# Nanobody designs against ribonuclease VapC

The target was ribonuclease VapC from Verrucomicrobiae.

Target sequence: MPATGNVLLDTTIVIAHFRNDPALDSKLAQAATLYLPWAVLGELYYGAYKSDHRAKTLRQVRIFLNAVVLLTPSEITAELYGQIKSTLAVAGTPIPENDIWIAALAREHRLPLATRDDHFTIVTGLTVLKW

Starting nanobody, numbered sequentially along the chain: QVQLQESGGGLVQAGGSLRLSCAASGNTENTISTGWYRQAPGKEREFVASIGLFGRTKYADSVKGRFTISRDNAKNTVYLQMNSLKPEDTAVYYCAVLALDEENPYEKVAYWGQGTQVTVSS

Predicted complex (target, then binder):
């Protein structure tokens, strides 16, 4: 397999990594730069605060954050969010709000999105990596 | 608390090689990365190389292509292979661990070894 370039991660991949899924080790190591949407970070902190293992999970999130570049929204992100949401609404195929924000960042930055979530397959203009 | 023990320094002729080792012990659960810094007499401590999550490495421009950092997780040890050594590489080399602060997790702290002398004669 050729070395992967820059990759945007969603929550499903980070959770699988925290659970020591061996399928992810080489993929995460081979990416040139790993990007994390702010919305995904919010979901990771929510998972940590509701976890029976809060302190351990918070530590995992904070250490992981040092291995990625955090992406925060801009006006361009917001316009892409509106375009994506409108297209999905017209098609009658809504997806969760955070997934729309994640997709908007992926398109804005022209990053392939690594995910195990099928919701992204219906968003046009994405390169989806099913890890 | 993390304790670091360096070894492998010494005197070597220009063009030669040395391999430094840094063994870590104590509470390593908060570790973000492990690396090497060096300080020549009269100069500030400068970054040399680091290895972080997923095995990702970084190098100072002055050592790229000559130095290689690696990690043996089973031994909790990080290595610096130094090839094609130059007199300018003469310095005390320090192992450092960057970790999350135990009391304020938004802060990072560095733990340092005692240093090992590397002398490259011309």
């Amino acid at each position: 397999m050729p070395a992967t370039g820059n990759v945007l991660l969603d929550t499903t991949i980070v959770i699988a990594h925290f659970r020591n899924d061996p399928a992810l080790d080489s993929k995460l190591a081979q990416a040139a730069t790993l990007y994390l949407p702010w919305a995904v970070l919010g979901e990771l902190y929510y998972g940590a605060y509701k976890s029976d293992h809060r302190a351990k999970t918070l530590r995992q999130v904070r250490i992981f954050l040092n291995a990625v570049v955090l992406l925060t929204p801009s006006e361009i992100t917001a316009e892409l969010y509106g375009q994506i949401k409108s297209t999905l609404a017209v098609a009658g195929t809504p997806i969760p709000e955070n997934d729309i924000w994640i997709a908007a960042l992926a398109r804005e930055h022209r990053l392939p999105l690594a995910t195990r979530d099928d919701h992204f397959t219906i968003v046009t203009g994405l390169t989806v990596l099913k890890w | 608390q993390v304790q670091l023990q360096e070894s492998g320094g010494g005197l070597v002729q220009a063009g030669g090689s040395l391999r430094l080792s840094c063994a870590a012990s104590g509470n390593t659960e908060n570790t973000i990365s492990t690396g090497w810094y060096r300080q020549a007499p009269g100069k500030e401590r400068e970054f040399v190389a680091s290895i972080g999550l997923f095995g990702r490495t970084k190098y100072a421009d002055s050592v790229k292509g000559r130095f290689t950092i690696s990690r043996d997780n089973a031994k909790n040890t990080v290595y610096l292979q130094m090839n094609s050594l130059k007199p300018e590489d003469t310095a005390v080399y320090y192992c450092a661990v960057l970790a999350l602060d135990e009391e304020n997790p938004y802060e990072k702290v560095a733990y340092w070894g005692q240093g090992t002398q590397v002398t490259v004669s011309s």

All structures and binding outcomes here were predicted by computation, and none was measured.

## p.Ile32Tyr

Ile32, in the binder's CDR1, rested against Asn66 on a target helix. With tyrosine there, predicted affinity fell, and the starting design remained the running best. The ring still met Asn66, so the contacts did not explain the drop.

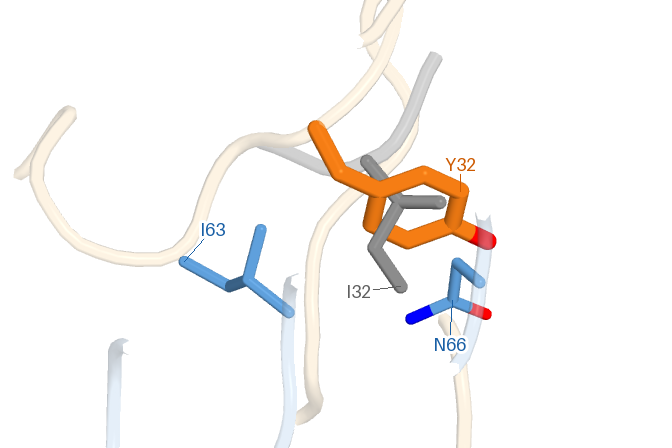
Close-up of p.Ile32Tyr with target Ile63 and Asn66, showing the old side chain in gray, the new one in orange and target residues in blue. Throughout, dashed lines are the polar contacts of just the one model drawn; only those that persist from model to model count as bonds in the text.

## p.Gly55Ser

Gly55, in the binder's CDR2, had no lasting contact with the target. The predicted effect of serine was positive, and this design became the running best. Serine made no steady contact either. It may have helped by restricting the loop's shape, since glycine leaves a backbone unusually flexible.

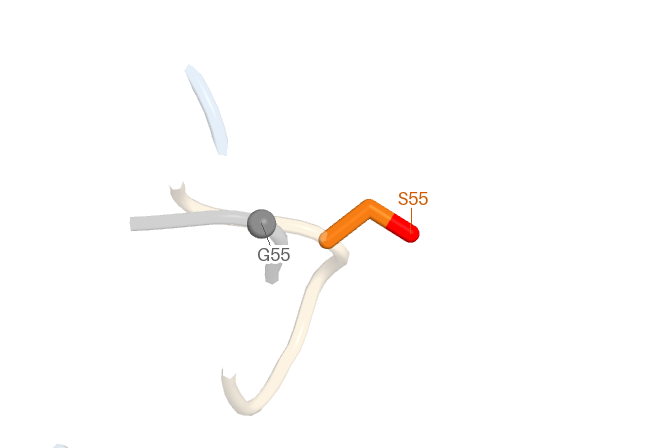
Close-up of p.Gly55Ser, with no target residue near enough to be drawn.

## p.Thr31Arg + p.Ile32Ser + p.Pro105Phe + p.Tyr106Arg

In CDR1, Thr31 grazed target Ile63 and Ile32 met target Asn66. In CDR3, Pro105 lay against target Arg62, which Tyr106 only brushed. The design was predicted to bind far worse and was dropped. No reliable complex emerged, although losing nonpolar contacts in both loops was a plausible cause.

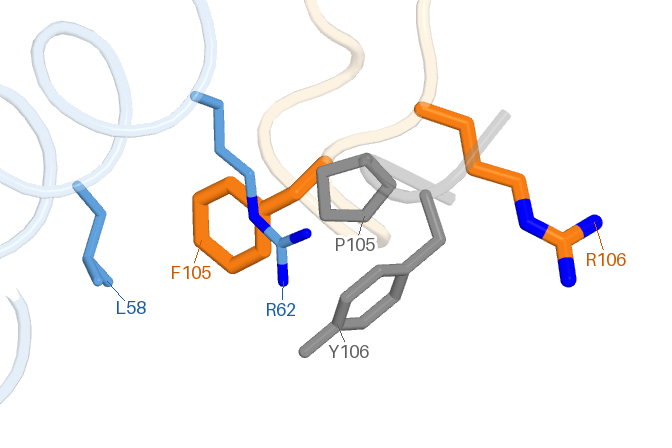
Close-up of p.Pro105Phe and p.Tyr106Arg with target Leu58 and Arg62.

## p.Thr31Leu + p.Leu53Ile + p.Phe54Trp + p.Pro105Val

The binder's Thr31 skimmed target Ile63, and Pro105 touched target Arg62. In CDR2, Leu53 contacted target Ile63 and Ala67, while Phe54 occupied a largely hydrophobic patch formed by target His17, Leu28, Ala29, Leu34, Phe64 and Ala67. Predicted affinity fell, leaving the running best unchanged.

Leu31 and Val105 kept their predecessors' partners, Ile53 traded target Ile63 for Phe64, and Trp54 reached target Asp25 as well as the original patch. Wider contact thus did not guarantee a better prediction, though no single replacement could be blamed.

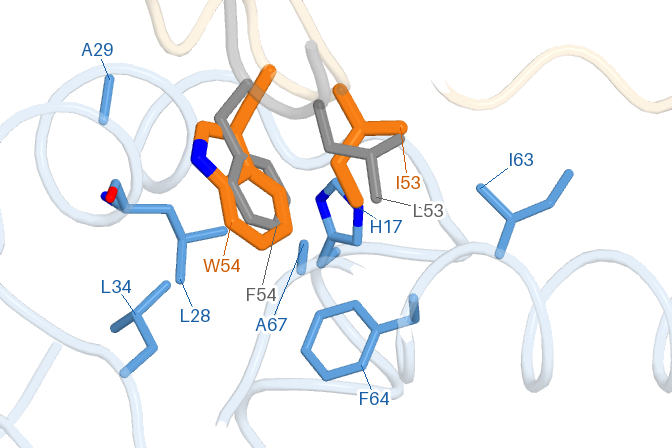
Close-up of p.Phe54Trp and p.Leu53Ile with target His17, Leu28, Ala29, Leu34, Ile63, Phe64 and Ala67.

## p.Glu29Gly + p.Thr31Val + p.Ile32Leu + p.Thr57Leu

Glu29 in CDR1 formed a salt bridge with target Arg59. The binder's Thr31 and Ile32 lay by target Ile63 and Asn66, respectively, and Thr57 in CDR2 had no steady partner. The predicted effect was negative, and the design was set aside.

Gly29 only grazed target Arg59 and Ile63, Val31 and Leu57 made no lasting contact, and Leu32 touched both Ile63 and Asn66. The missing salt bridge was a likely contributor.

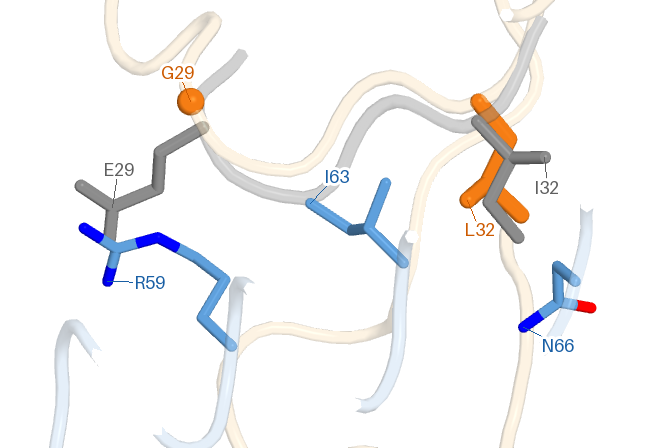
Close-up of p.Glu29Gly and p.Ile32Leu with target Arg59, Ile63 and Asn66.

## p.Asn30Tyr + p.Arg56Glu + p.Leu100Ile

Asn30 in CDR1 lightly touched target Arg59 and Ile63. Arg56 in CDR2 leaned on target Ala29 and hydrogen-bonded to the backbone of the Ala31–Ala32 loop, while Leu100 in CDR3 sat against target Arg62 and Ile63. This combination was predicted to bind worse and was not kept.

Tyr30 settled against target Arg59 and Ile100 kept leucine's partners, but Glu56 merely brushed target Ala29. Binder Phe54 also lost Ala29, and binder Lys108 lost its hydrogen bond to target Asn66. Arginine can donate hydrogen bonds to backbone carbonyls and a charged glutamate cannot, which probably mattered.

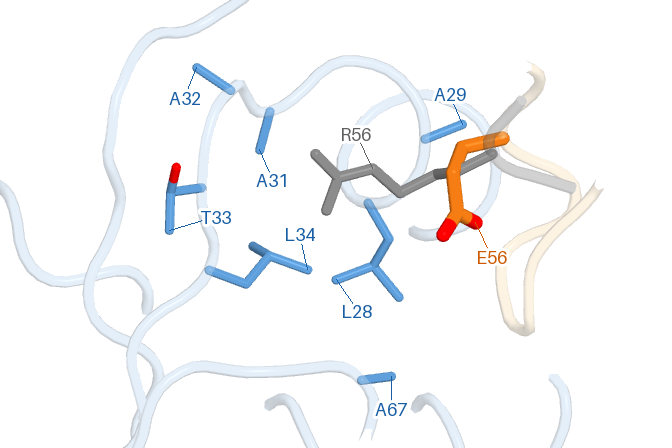
Close-up of p.Arg56Glu with target Leu28, Ala29 and the stretch from Ala31 to Leu34.

## p.Asn30Asp + p.Ile32Val + p.Phe54Ile + p.Pro105Arg

The binder's Asn30 skimmed target Arg59 and Ile63, Ile32 met target Asn66, Phe54 filled the hydrophobic patch, and Pro105 contacted target Arg62. Predicted affinity fell steeply, so the running best stood. The complex could not be modeled with confidence. Exchanging a rigid proline for a positive charge beside Arg62 was one possible cause.

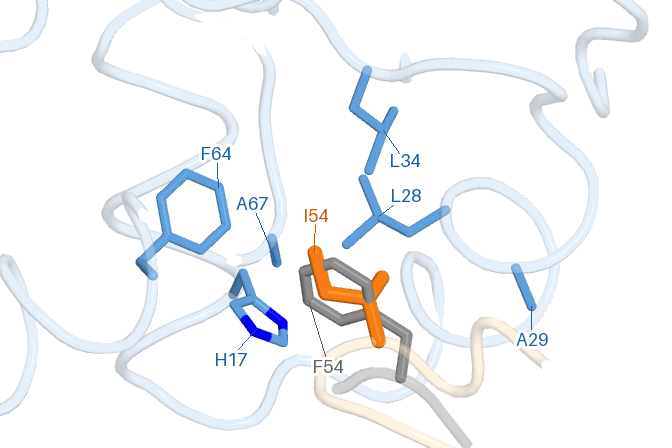
Close-up of p.Phe54Ile with target His17, Leu28, Ala29, Leu34, Phe64 and Ala67.

## p.Glu29Thr + p.Leu53Asn + p.Arg56Ser + p.Leu100Phe

Binder Glu29 paired with target Arg59, and binder Arg56 bonded to the target's loop backbone. Leu53 and Leu100 of the binder both touched target Ile63, along with Ala67 and Arg62, respectively. The predicted effect was strongly negative, and the design was discarded. Its placement was uncertain, perhaps because two polar anchors and a hydrophobic contact were removed together.

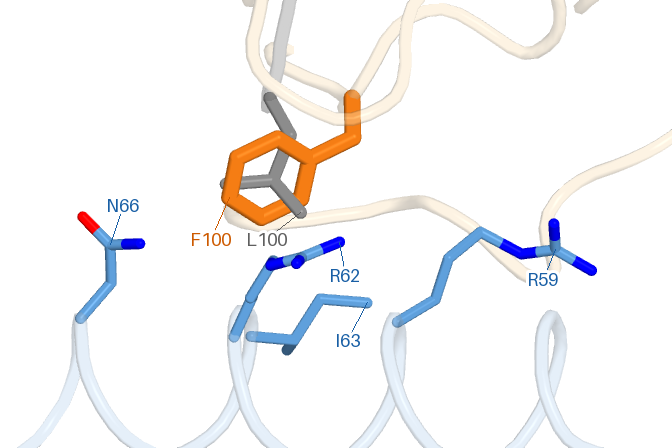
Close-up of p.Leu100Phe with target Arg59, Arg62, Ile63 and Asn66.

## p.Leu53Phe + p.Phe54Trp + p.Arg56Leu

All three positions lay in CDR2, where Leu53 touched target Ile63 and Ala67, Phe54 covered the hydrophobic patch, and Arg56 held the target's loop backbone. The design was predicted to bind much worse and went no further. It gave no trustworthy binding geometry. Two enlarged neighbors may have crowded the site, and a leucine side chain could not supply arginine's hydrogen bonds.

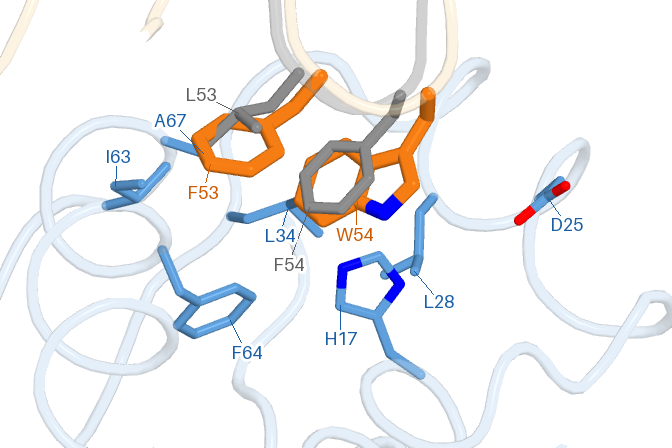
Close-up of p.Phe54Trp and p.Leu53Phe with target His17, Asp25, Leu28, Leu34, Ile63, Phe64 and Ala67.

## p.Glu29Gly

The binder's Glu29 lay along target Arg59 and formed a salt bridge with it. With this replacement alone, predicted affinity fell, and glutamate was retained. Gly29 made a backbone hydrogen bond to Arg59, which apparently could not substitute for the charge pair and side-chain contact.

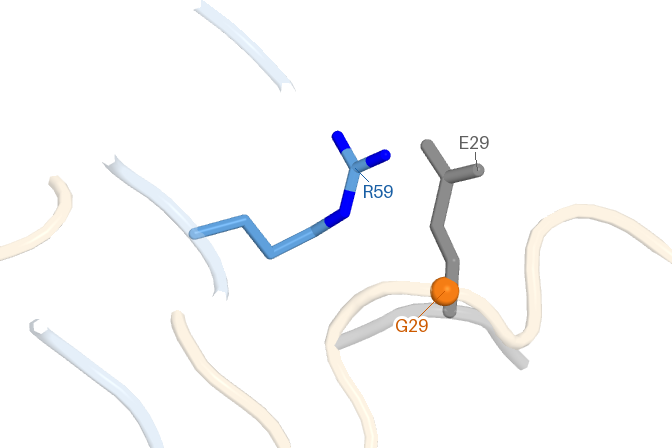
Close-up of p.Glu29Gly with target Arg59.

## p.Phe54Thr

Binder Phe54 spanned target His17, Leu28, Ala29, Leu34, Phe64 and Ala67. The threonine design was predicted to bind worse and was not adopted. Thr54 only grazed His17 and Ala29. It probably gave up the ring's contacts without compensation, and its hydroxyl may have suited the nonpolar surroundings poorly.

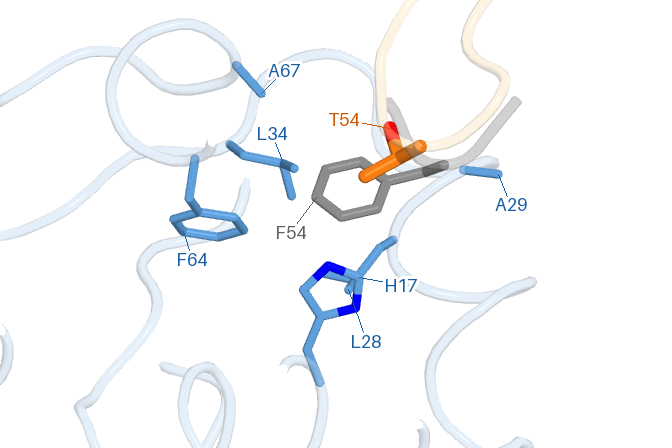
Close-up of p.Phe54Thr with target His17, Leu28, Ala29, Leu34, Phe64 and Ala67.

## p.Leu53Ile + p.Phe54Ala + p.Ala110Asp

Binder Leu53 contacted target Ile63 and Ala67, Phe54 sat in the hydrophobic patch, and Ala110 in CDR3 had no steady partner. Predicted affinity rose, and all three replacements entered the running best.

Ile53 lay against target Phe64 and Ala67, Ala54 touched only target Leu28, and Asp110 made no lasting contact. Meanwhile, the binder's unchanged Arg56 gained contacts with target Leu28 and Leu34. Ile53 and Arg56 seemed to share the surface vacated by the ring, which could explain why alanine here fared differently from threonine alone. Credit belonged to the combination, since no design isolated its parts.

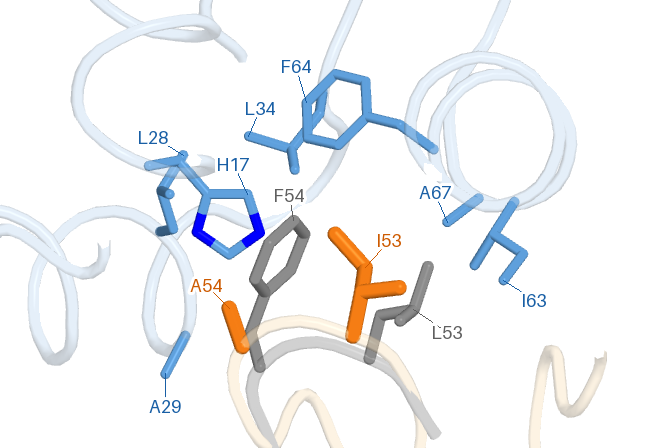
Close-up of p.Phe54Ala and p.Leu53Ile with target His17, Leu28, Ala29, Leu34, Ile63, Phe64 and Ala67.

## p.Asn30Leu + p.Ile32Leu + p.Ser55Tyr + p.Lys108Tyr

The binder's Asn30 brushed target Arg59 and Ile63, and Ser55 now grazed target Ala29. Binder Ile32 rested on target Asn66, to which Lys108 in CDR3 hydrogen-bonded. The predicted effect was sharply negative, and the running best held. With no dependable model of the complex, the cause stayed unclear, though added bulk at the interface edges was a possibility.

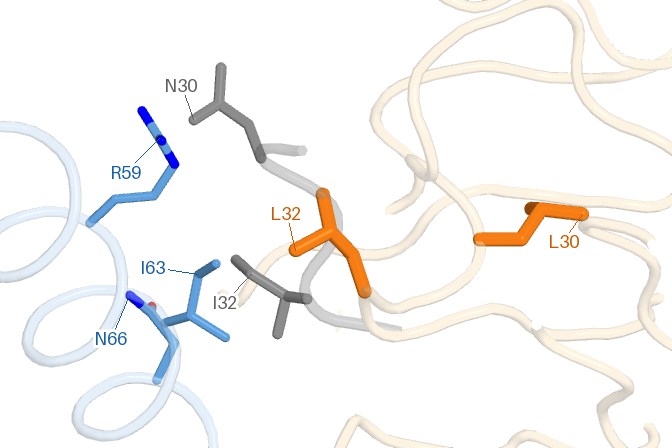
Close-up of p.Ile32Leu and p.Asn30Leu, laid onto the earlier design's pose, with target Arg59, Ile63 and Asn66.

## p.Leu98Lys + p.Tyr106Arg + p.Glu107Arg + p.Lys108Ser

Within CDR3, Leu98 and Glu107 had no steady target contact, Tyr106 skimmed target Arg62, and Lys108 hydrogen-bonded to target Asn66. This design was predicted to bind better and became the running best.

Lys98 and Ser108 only brushed target Asn66, Arg107 had no lasting partner, and Arg106 sat near target Arg62, a normally unfavorable meeting of like charges. These contacts did not explain the gain. However, binder Leu100 now also reached target Arg59, suggesting that the loop had settled more closely against the helix.

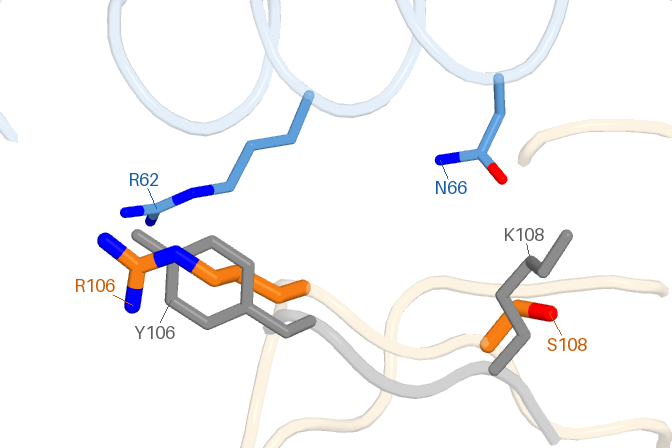
Close-up of p.Lys108Ser and p.Tyr106Arg with target Arg62 and Asn66.

## p.Ile53Trp + p.Leu100Thr + p.Ser108Leu

Binder Ile53 touched target Phe64 and Ala67, Leu100 lay across target Arg59, Arg62 and Ile63, and Ser108 grazed target Asn66. Predicted affinity fell a long way, and none of the replacements was kept.

Trp53 added target His17, Leu28 and Leu34, but binder Arg56 lost its close fit against Leu28. Thr100 gave up all of leucine's partners and, like Leu108, merely skimmed target Asn66. Losing the hydrophobic hold on the helix probably outweighed anything the tryptophan offered.

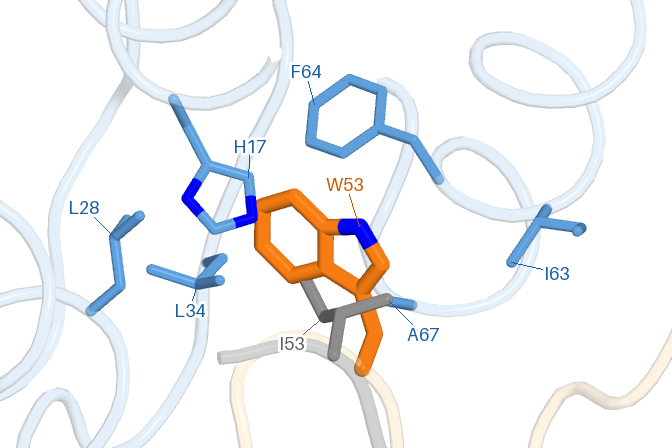
Close-up of p.Ile53Trp with target His17, Leu28, Leu34, Ile63, Phe64 and Ala67.

## p.Ile32Tyr + p.Arg56Phe + p.Pro105Gln + p.Ser108Gln

By now, binder Arg56 hydrogen-bonded to the backbone of target Leu28, Ala31 and Ala32 and lay against Leu28, Ala29 and Leu34. Binder Ile32 contacted target Ile63 and Asn66, Pro105 met target Arg62, and Ser108 brushed target Asn66. The design was predicted to bind far worse and was rejected. No convincing complex was found. Phenylalanine could not reproduce arginine's hydrogen bonds, and Tyr32 had already been unfavorable alone, so both may have contributed.

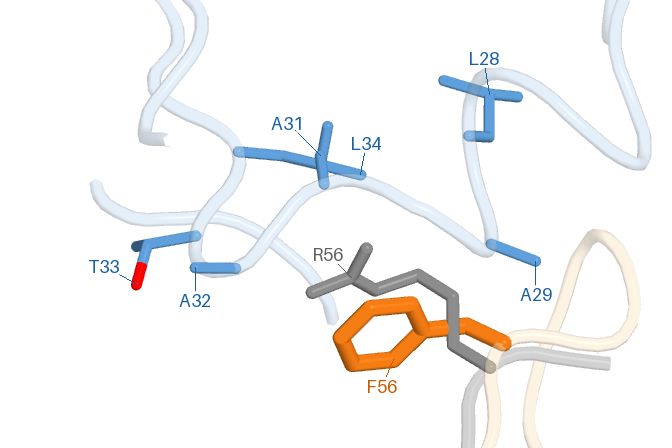
Close-up of p.Arg56Phe with target Leu28, Ala29 and the stretch from Ala31 to Leu34.

## p.Glu29Asp + p.Thr31Tyr + p.Leu100Asn + p.Pro105Asp

These binder positions all faced one target helix, with Glu29 paired to Arg59, Thr31 grazing Ile63, Leu100 covering Arg59, Arg62 and Ile63, and Pro105 beside Arg62. The predicted effect was heavily negative, leaving the running best in place. The binder could not be positioned reliably. Acidic residues near the target's arginines apparently did not make up for the lost nonpolar contacts.

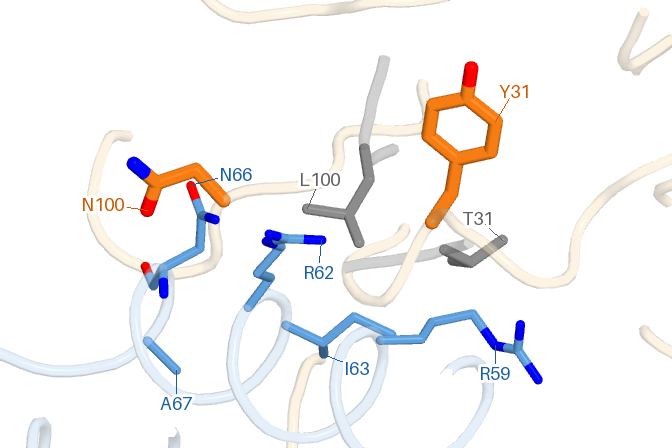
Close-up of p.Leu100Asn and p.Thr31Tyr, laid onto the earlier design's pose, with target Arg59, Arg62, Ile63, Asn66 and Ala67.

## p.Asn30Arg + p.Leu100Val + p.Pro105Ala

Binder Asn30 lightly touched target Arg59 and Ile63, Leu100 contacted both of these and Arg62, and Pro105 also rested on Arg62. Predicted affinity fell sharply, and the design was abandoned. The modeled complex was again unreliable. Valine and alanine may have been too small to cover the helix, and Arg30 may have been repelled by target Arg59.

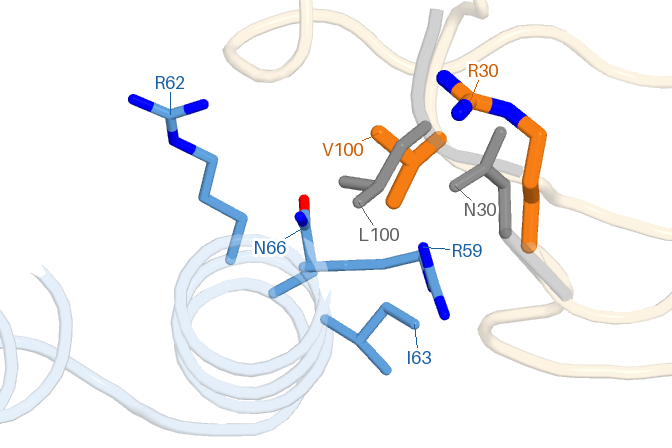
Close-up of p.Leu100Val and p.Asn30Arg with target Arg59, Arg62, Ile63 and Asn66.

## The overall best design

The best design carried p.Leu53Ile + p.Phe54Ala + p.Gly55Ser + p.Leu98Lys + p.Tyr106Arg + p.Glu107Arg + p.Lys108Ser + p.Ala110Asp. It was predicted to bind far better than the starting nanobody, with a confidently modeled interface.

Final sequence: QVQLQESGGGLVQAGGSLRLSCAASGNTENTISTGWYRQAPGKEREFVASIGIASRTKYADSVKGRFTISRDNAKNTVYLQMNSLKPEDTAVYYCAVKALDEENPRRSVDYWGQGTQVTVSS

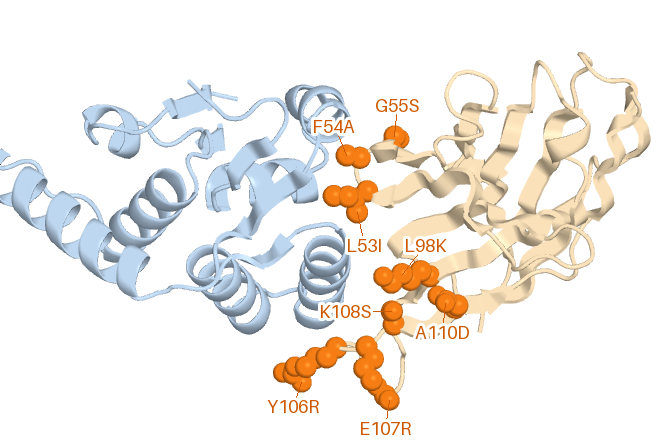
The whole final complex, with the target in pale blue, the binder in pale orange and side chains that differ from the start as orange spheres.

## What this target wants from a binder

Along the target helix from Arg59 to Ala67, the predictions favored an acidic side chain at binder position 29 to pair with Arg59. They also favored moderate-sized nonpolar residues, with binder Ile32 against target Ile63 and Asn66, Leu100 across Arg59, Arg62 and Ile63, and Pro105 against Arg62.

At the neighboring hydrophobic patch, they favored binder Ile53 on target Phe64 and Ala67, together with a small Ala54 and a long Arg56 that both touched target Leu28 and Leu34 between them. Arg56 also supplied hydrogen bonds to the target backbone. Serine was preferred to glycine at binder position 55, whereas the Lys108 hydrogen bond was dispensable within the remodeled CDR3.

The predictions argued against Gly29, Tyr32 and Thr54 as single replacements in the binder. Every design that replaced Arg56, Leu100 or Pro105, or put tryptophan at position 53 or 54, was also predicted to bind worse, although those replacements always came with others and their individual costs remained uncertain.